Mutating a minibinder against an HTH DNA-binding protein

Target, a helix-turn-helix (HTH) DNA-binding protein or one domain of it: MAGVRLKSHARIVITAVMEQEGWSQARVAANARCSKAFVGHLISGRRDSCTPELAARIARSLGVSPRVLFAASVSSDR

Starting binder, 69 residues: SSEEEEEEREFEEFLRDILERAASGGNPSAKRMLRRFKADPSGFSRGLTLADVKILVAIYRELARQQQQ

Modelled complex:
Amino acid sequence: MAGVRLKSHARIVITAVMEQEGWSQARVAANARCSKAFVGHLISGRRDSCTPELAARIARSLGVSPRVLFAASVSSDR
Amino acid sequence: SSEEEEEEREFEEFLRDILERAASGGNPSAKRMLRRFKADPSGFSRGLTLADVKILVAIYRELARQQQQ
């Protein structure tokens, strides 16, 4: 499926932003217009990909560029 | 894989860019981090602690705000 995936360092960046701001996963999800469960799965590593549109919303909710967190999805690790 | 190596290189280039810009502007944390980065760029990038990343995010956001003015 076409999409983007989290870069290897993205989870620590997400964690750092959330701690600096005092943001819960639910708050990030609300700002990005996705489910809290989805945010939790990205942070836990259960999921590493999504649509480019959702990735952009998540990155904006965190105040960083999408390219900081996400890369174009490739099939190298199927 | 080569994709992972490319991502690591891109991240290193990104870190260098933000650290050099902030250090040039006088940010003492950026100057210290730039010295650590230059000594071992891949080691710095792979060994980032949560505390380091919080400083880097603050630097990144400050640079982004300056760009918007």
């Amino acid at each position: 499926m076409a999409g983007v995936r989290l870069k290897s360092h993205a989870r620590i960046v997400i964690t750092a932003v959330m701690e600096q701001e005092g943001w819960s996963q639910a708050r990030v999800a609300a700002n990005a217009r996705c489910s809290k469960a989805f945010v939790g799965h990205l942070i836990s590593g259960r999921r590493d990909s999504c649509t480019p549109e959702l990735a952009a919303r998540i990155a904006r909710s965190l105040g960083v560029s999408p390219r900081v967190l996400f890369a174009a999805s490739v099939s190298s690790d199927r | 894989s080569s994709e992972e190596e490319e991502e690591e290189r891109e991240f290193e280039e990104f870190l260098r860019d933000i650290l050099e810009r902030a250090a040039s502007g006088g940010n003492p944390s950026a100057k210290r981090m730039l010295r650590r980065f230059k000594a071992d760029p891949s080691g710095f990038s792979r060994g980032l602690t949560l505390a380091d990343v919080k400083i880097l995010v603050a630097i990144y956001r400050e640079l982004a705000r300056q760009q918007q003015q």

The site centered on a target helix carrying His9, Ile12, Val13, Thr15, Ala16 and Val17, followed by the polar Glu19, Gln20 and Glu21. Nearby lay a loop with the basic Arg5 and Lys7, and a mostly nonpolar patch between Leu62 and Val68. Every structure described here, and every gain, loss or lack of change, was estimated by computation rather than measured.

The binder's helix 1 met the basic loop with Glu7 and Glu10, His9 with Phe11, and Val68 with Phe14. Its helix 4 laid Leu50, Val53, Lys54, Val57 and Arg61 along the target helix, while Tyr60 reached the nonpolar patch. Each step mutated the best design so far, called the reference, and was compared with it.

1. Arg61Leu reduced predicted binding, so the starting design remained the reference. On helix 4, the arginine had formed a salt bridge with target Glu21 and a hydrogen bond to the backbone of target Leu62. A leucine side chain can do neither, which may explain the loss, although the variant could not be placed reliably on the target.

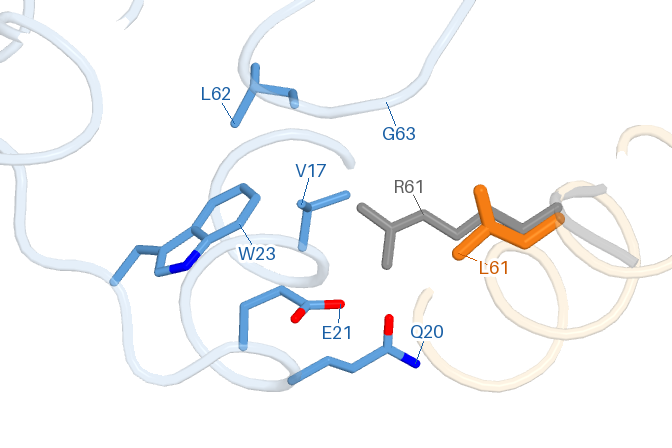
Arg61Leu laid onto the earlier design's pose near target Glu21 and Leu62, with the old side chain gray, the new one orange and target residues blue. These views use one predicted model apiece and draw its polar contacts as dashes; the text goes by what most predictions agree on, which may be fewer bonds.

2. Phe11Trp gave a predicted gain and became the reference. Both rings rested against target His9 from helix 1, so the partner did not change. The larger indole may have covered that part of the surface more fully.

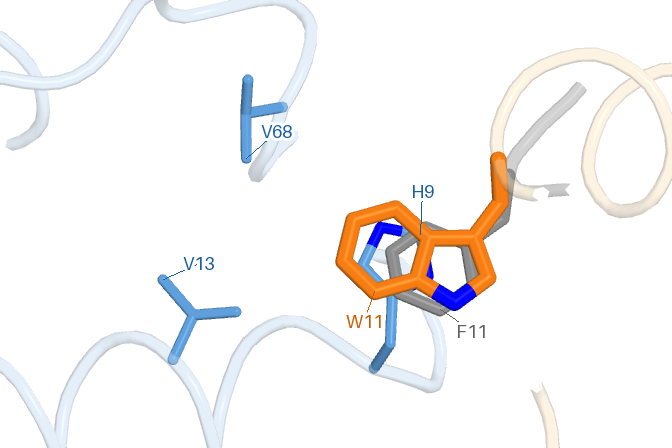
Phe11Trp beside target His9, Val13 and Val68.

3. Trp11Leu with Lys54Met was predicted to bind far worse, and both were dropped. Leucine still met target His9, but without an aromatic ring. Methionine preserved the lysine's contacts with target Ala16, Glu19 and Gln20, including the backbone hydrogen bond to Gln20, but lacked the charge for the salt bridge to Glu19. Either mutation, or both, could have caused the loss.

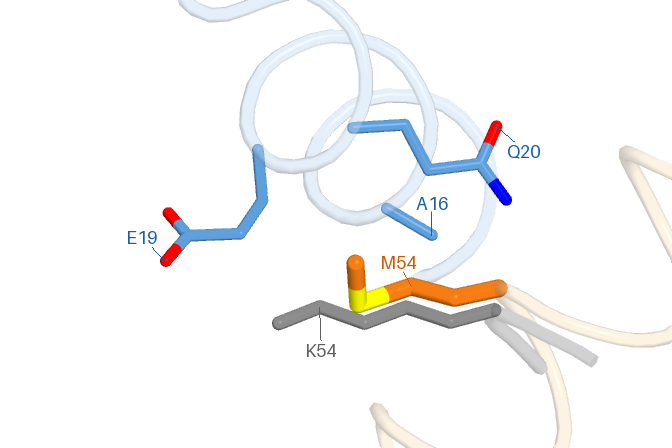
Lys54Met with target Ala16, Glu19 and Gln20.

4. Thr49Ser left predicted binding essentially unchanged and was not kept. This binder loop residue only grazed target Ile12 in either form, so threonine's extra methyl group probably contributed little.

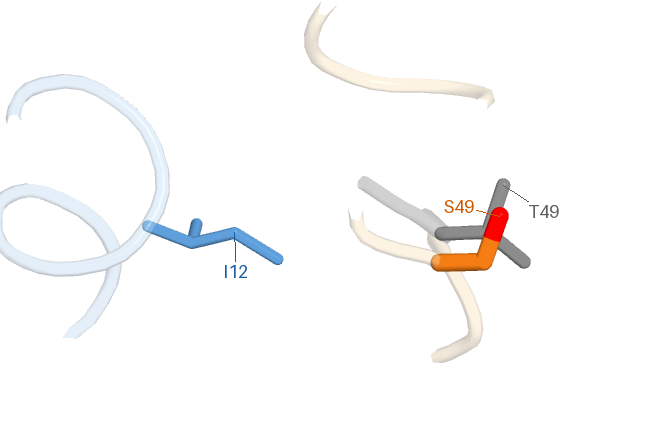
Thr49Ser near target Ile12.

5. Leu50Arg brought a large predicted loss and was discarded. The leucine on helix 4 had lain against target Thr15 and Ala16, whereas arginine paired with target Glu19 instead. An exposed salt bridge, which competes with water, was apparently a poor trade for close nonpolar contact.

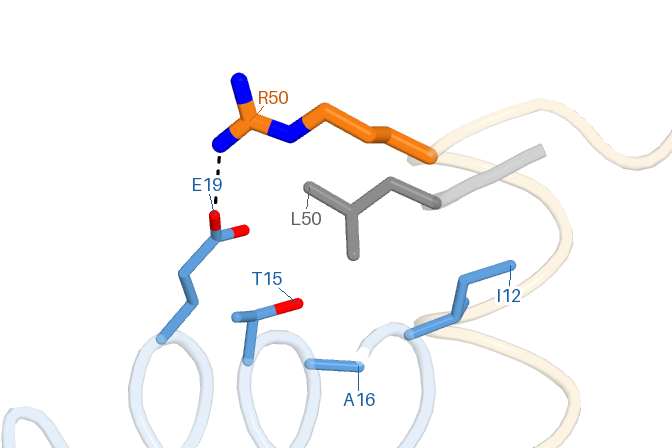
Leu50Arg among target Ile12, Thr15, Ala16 and Glu19.

6. Ala58Arg made no real difference to predicted binding, and the reference stood. Alanine had scarcely reached target Gln20 from helix 4, while the longer arginine lay against it. Added contact with this flexible polar side chain seemed to be worth little.

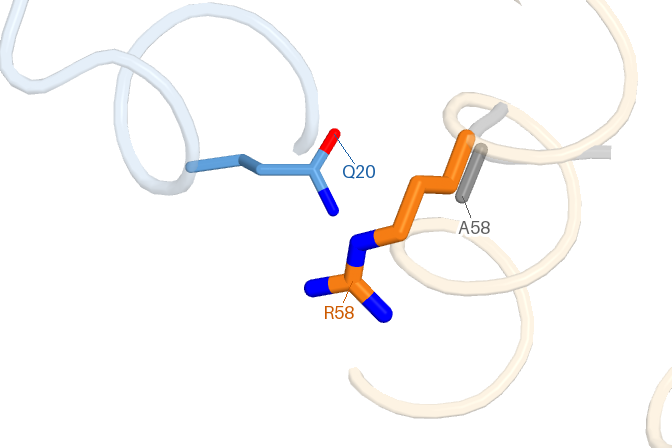
Ala58Arg next to target Gln20.

7. Arg61Lys was predicted to strengthen binding and joined Trp11 in the reference. In the preceding reference, the arginine had shown only its salt bridge to target Glu21. Lysine kept that bridge, recovered the hydrogen bond to the target's Leu62 backbone and settled against Gly63. Its compact charged tip may have fitted this corner better than arginine's broad guanidinium group.

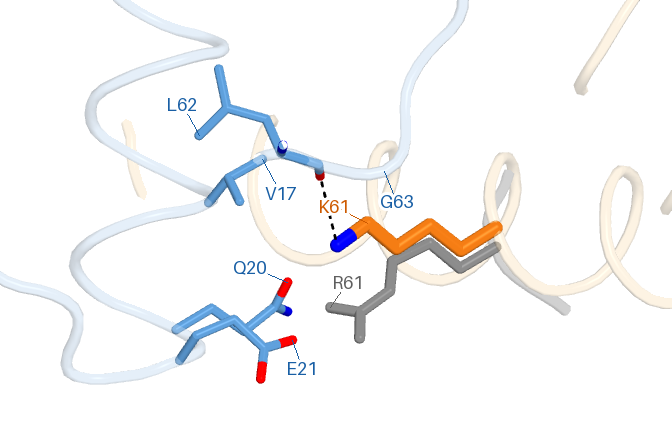
Arg61Lys with target Glu21, Leu62 and Gly63.

8. With Leu50Gly, predicted binding was sharply reduced, so leucine stayed. Glycine had no side chain to cover target Thr15 and Ala16. Other contacts went too: binder Val53 left target Val13, binder Lys54 left target Ala16, and binder Glu7 lost its hydrogen bond to the target's Ser8 backbone. The leucine probably helped seat the whole binder, and flexible glycine may also have loosened helix 4.

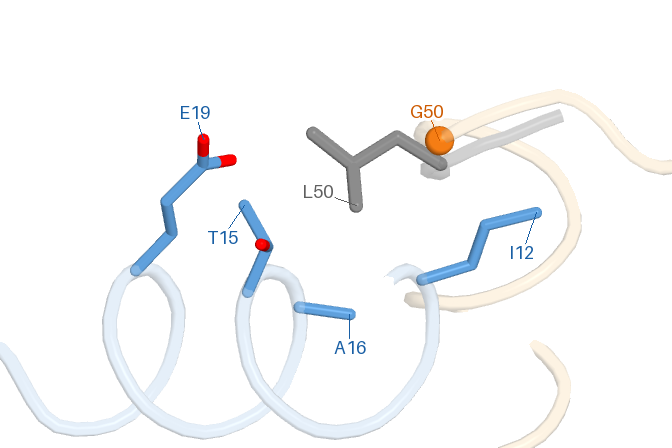
Leu50Gly opposite target Thr15 and Ala16.

9. Glu7Phe and Lys54Thr together produced a large predicted loss, and neither was retained. Binder Glu7 had engaged target Arg5 and the Ser8 backbone, while binder Lys54 had engaged Ala16, Glu19 and Gln20. The variant had no dependable modelled placement, so its contacts were unknown. Removing a salt-bridging charge from each helix was a plausible cause, but the two effects could not be separated.

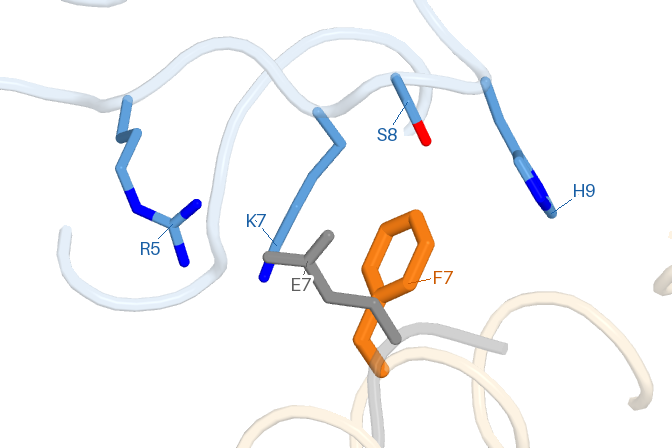
Glu7Phe by target Arg5, Lys7, Ser8 and His9.

10. Glu3Arg with Glu7Asp was predicted to bind about as well as the reference, which stayed in place. Binder Asp7 kept the links to target Arg5 and the Ser8 backbone, and added contact with target Lys7 and a further hydrogen bond to Ser8. Binder Glu3 had only brushed Arg5, and the new arginine lay against it, bringing like charges together. A benefit and a penalty may have cancelled.

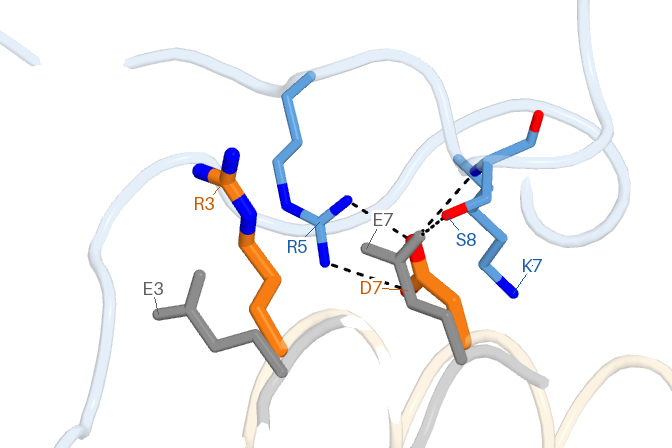
Glu7Asp and Glu3Arg with target Arg5, Lys7 and Ser8.

11. Pairing Glu7Asp with Lys54Arg greatly reduced predicted binding, and the pair was set aside. The aspartate again engaged target Arg5, Lys7 and the Ser8 backbone. Binder Arg54 touched only target Ala16, giving up the Glu19 salt bridge and the backbone hydrogen bond to Gln20. That made position 54 the likelier cause and suggested that positive charge alone was not enough there.

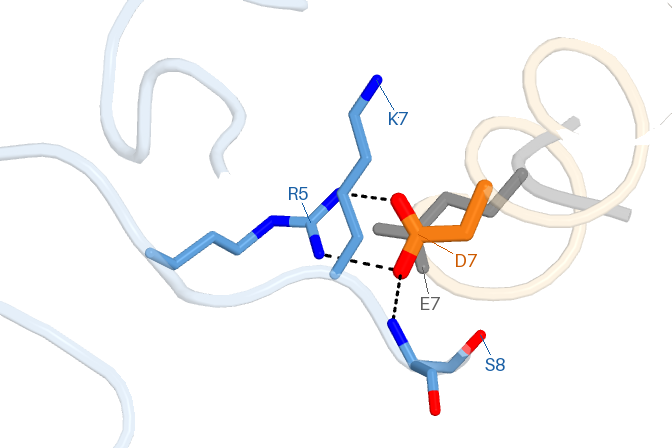
Glu7Asp alongside target Arg5, Lys7 and Ser8.

12. Glu10Ile was predicted to weaken binding and was not adopted. The helix 1 glutamate had formed a salt bridge with target Lys7, which isoleucine hardly reached. Binder Glu7 also lost its hydrogen bond to the target's Ser8 backbone, so the bridge may have helped hold helix 1 against the basic loop.

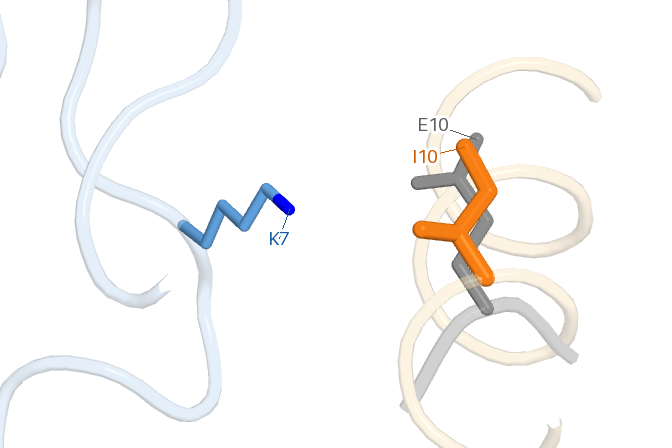
Glu10Ile near target Lys7.

13. Lys54Tyr led to a large predicted loss, leaving the reference as it was. Tyrosine lay across target Ala16, Glu19 and Gln20, but the salt bridge to Glu19 and the backbone hydrogen bond to Gln20 were gone. As a lone mutation, it gave the clearest sign that bulk could not replace the lysine's polar interactions.

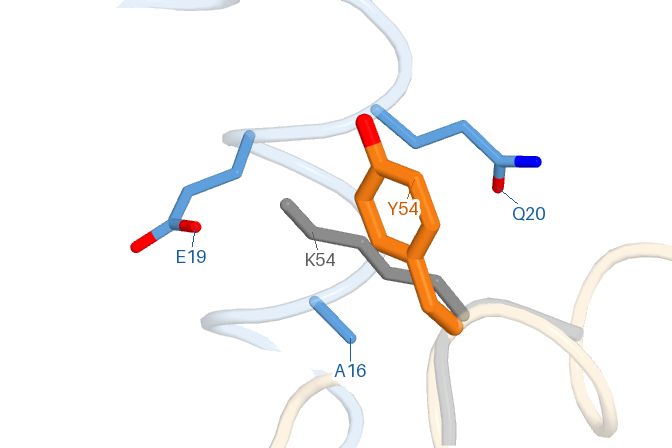
Lys54Tyr with target Ala16, Glu19 and Gln20.

14. The Tyr60Gln variant was predicted to bind worse and was dropped. Tyrosine had covered target Val64 and Val68 and hydrogen bonded to the Ser65 backbone, while glutamine found no lasting partner. Neighboring binder Lys61 also lost its contacts with target Leu62 and Gly63, suggesting that the ring steadied this end of helix 4.

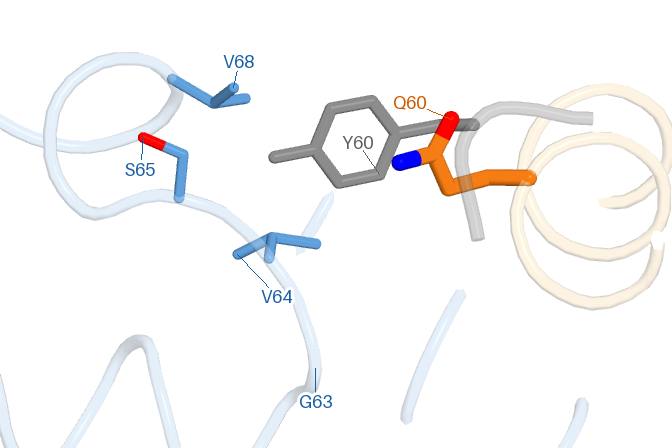
Tyr60Gln beside target Gly63, Val64, Ser65 and Val68.

15. Glu7Asp with Ala64Gln improved predicted binding, and both entered the reference. The shorter acid retained its links to target Arg5 and the Ser8 backbone, nestled against target Lys7 and Ser8, and made a further hydrogen bond to Ser8. On helix 4, Gln64 lightly touched target Gly63 and Val64, where alanine had made no consistent contact. The contacts changed more at the aspartate, but neither mutation was tried alone, so the gain belonged to the pair.

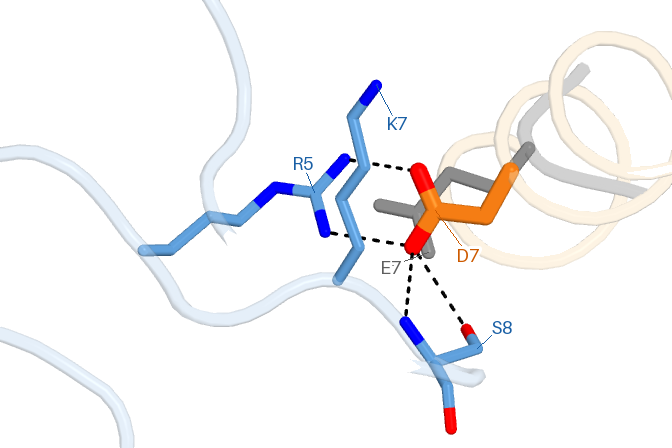
Glu7Asp next to target Arg5, Lys7 and Ser8.

16. After Glu3Pro and Ser29Lys, predicted binding was about the same, and neither was carried forward. In this reference, binder Glu3 lay against target Arg5 and formed a salt bridge with it, whereas proline only skimmed it. Position 29, on helix 2, had no regular target partner in either form. The lost bridge may have mattered little because binder Asp7 also paired with Arg5.

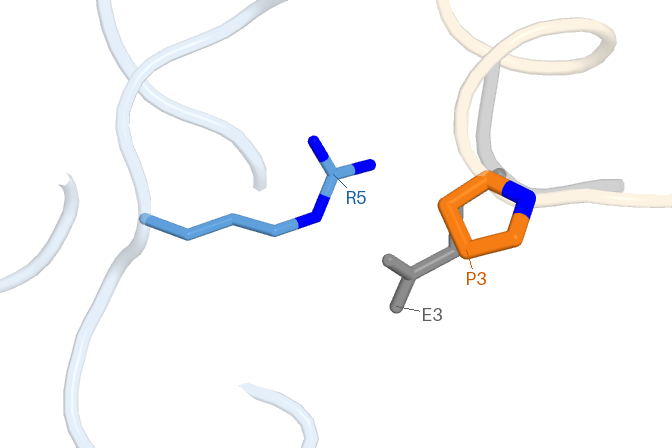
Glu3Pro near target Arg5.

17. Ala58Gly was predicted to be neutral, so alanine remained. The faint contact with target Gln20 disappeared. Together with the arginine in step 6, this suggested that the interface depended little on binder position 58.

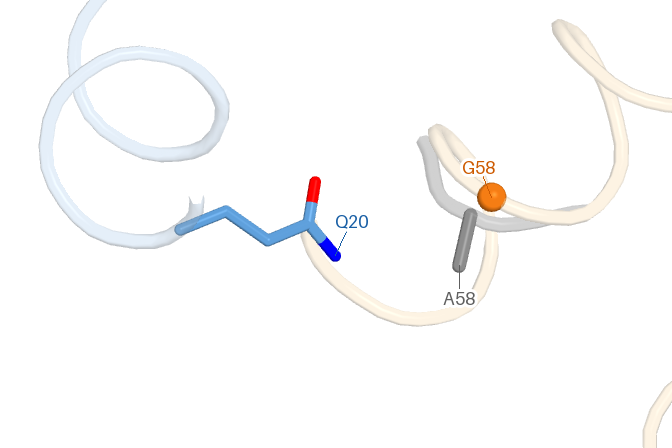
Ala58Gly opposite target Gln20.

18. Thr49Val with Leu50Tyr gave a predicted loss and was not kept. Valine gave up threonine's slight touch on target Ile12. Tyrosine extended leucine's footprint to target Ile12 and Glu19 and hydrogen bonded to Glu19 and the Thr15 backbone. However, binder Trp11 lost a hydrogen bond to target His9, and binder Val53 and Lys54 lost their packing against Ala16 and Glu19, respectively. The bulky ring may have shifted the binder, though the valine's share was unknown.

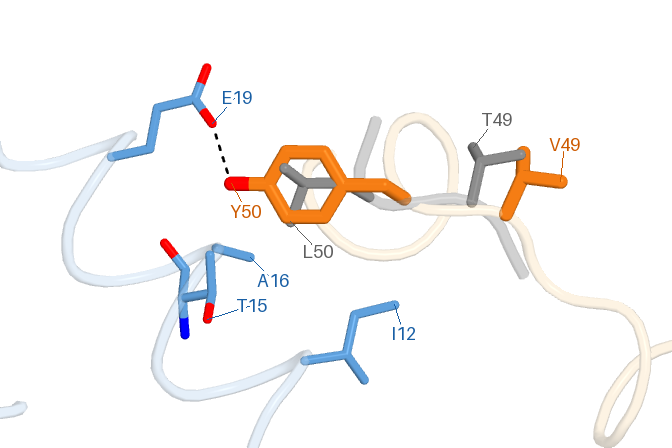
Leu50Tyr and Thr49Val with target Ile12, Thr15, Ala16 and Glu19.

The best design was the reference from step 15, carrying Glu7Asp, Phe11Trp, Arg61Lys and Ala64Gln. It had a confidently modelled interface and was predicted to bind far better than the starting design.

Final binder: SSEEEEDEREWEEFLRDILERAASGGNPSAKRMLRRFKADPSGFSRGLTLADVKILVAIYKELQRQQQQ

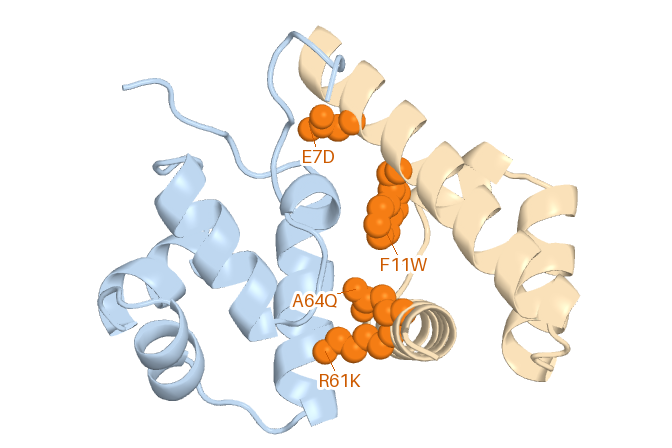
The whole final complex, with the target pale blue, the binder pale orange and the side chains that differ from the start as orange spheres.

On binder helix 1, the predictions favored acids facing the target's basic loop: Glu10 for target Lys7, and Asp7, adopted together with Gln64, for Arg5 and Ser8. They also favored a large aromatic side chain, Trp11, against target His9 and Val13.

On helix 4, they favored a medium-sized nonpolar Leu50 over target Thr15 and Ala16, Lys54 for Glu19, and Lys61 for Glu21 and the Leu62 backbone. Tyr60 supplied both a ring for target Val64 and Val68 and a hydrogen bond to the Ser65 backbone. Binder Phe14, Val53 and Val57 completed the nonpolar contact but were never varied, while positions 3, 29, 49 and 58 appeared to offer little.

The predictions argued against stripping the charge from binder positions 10, 54 or 61, removing the ring at 60, or making position 50 tiny, charged or, less certainly, bulky. Shape seemed to count as well as charge, since lysine was preferred to arginine at 61 and probably at 54.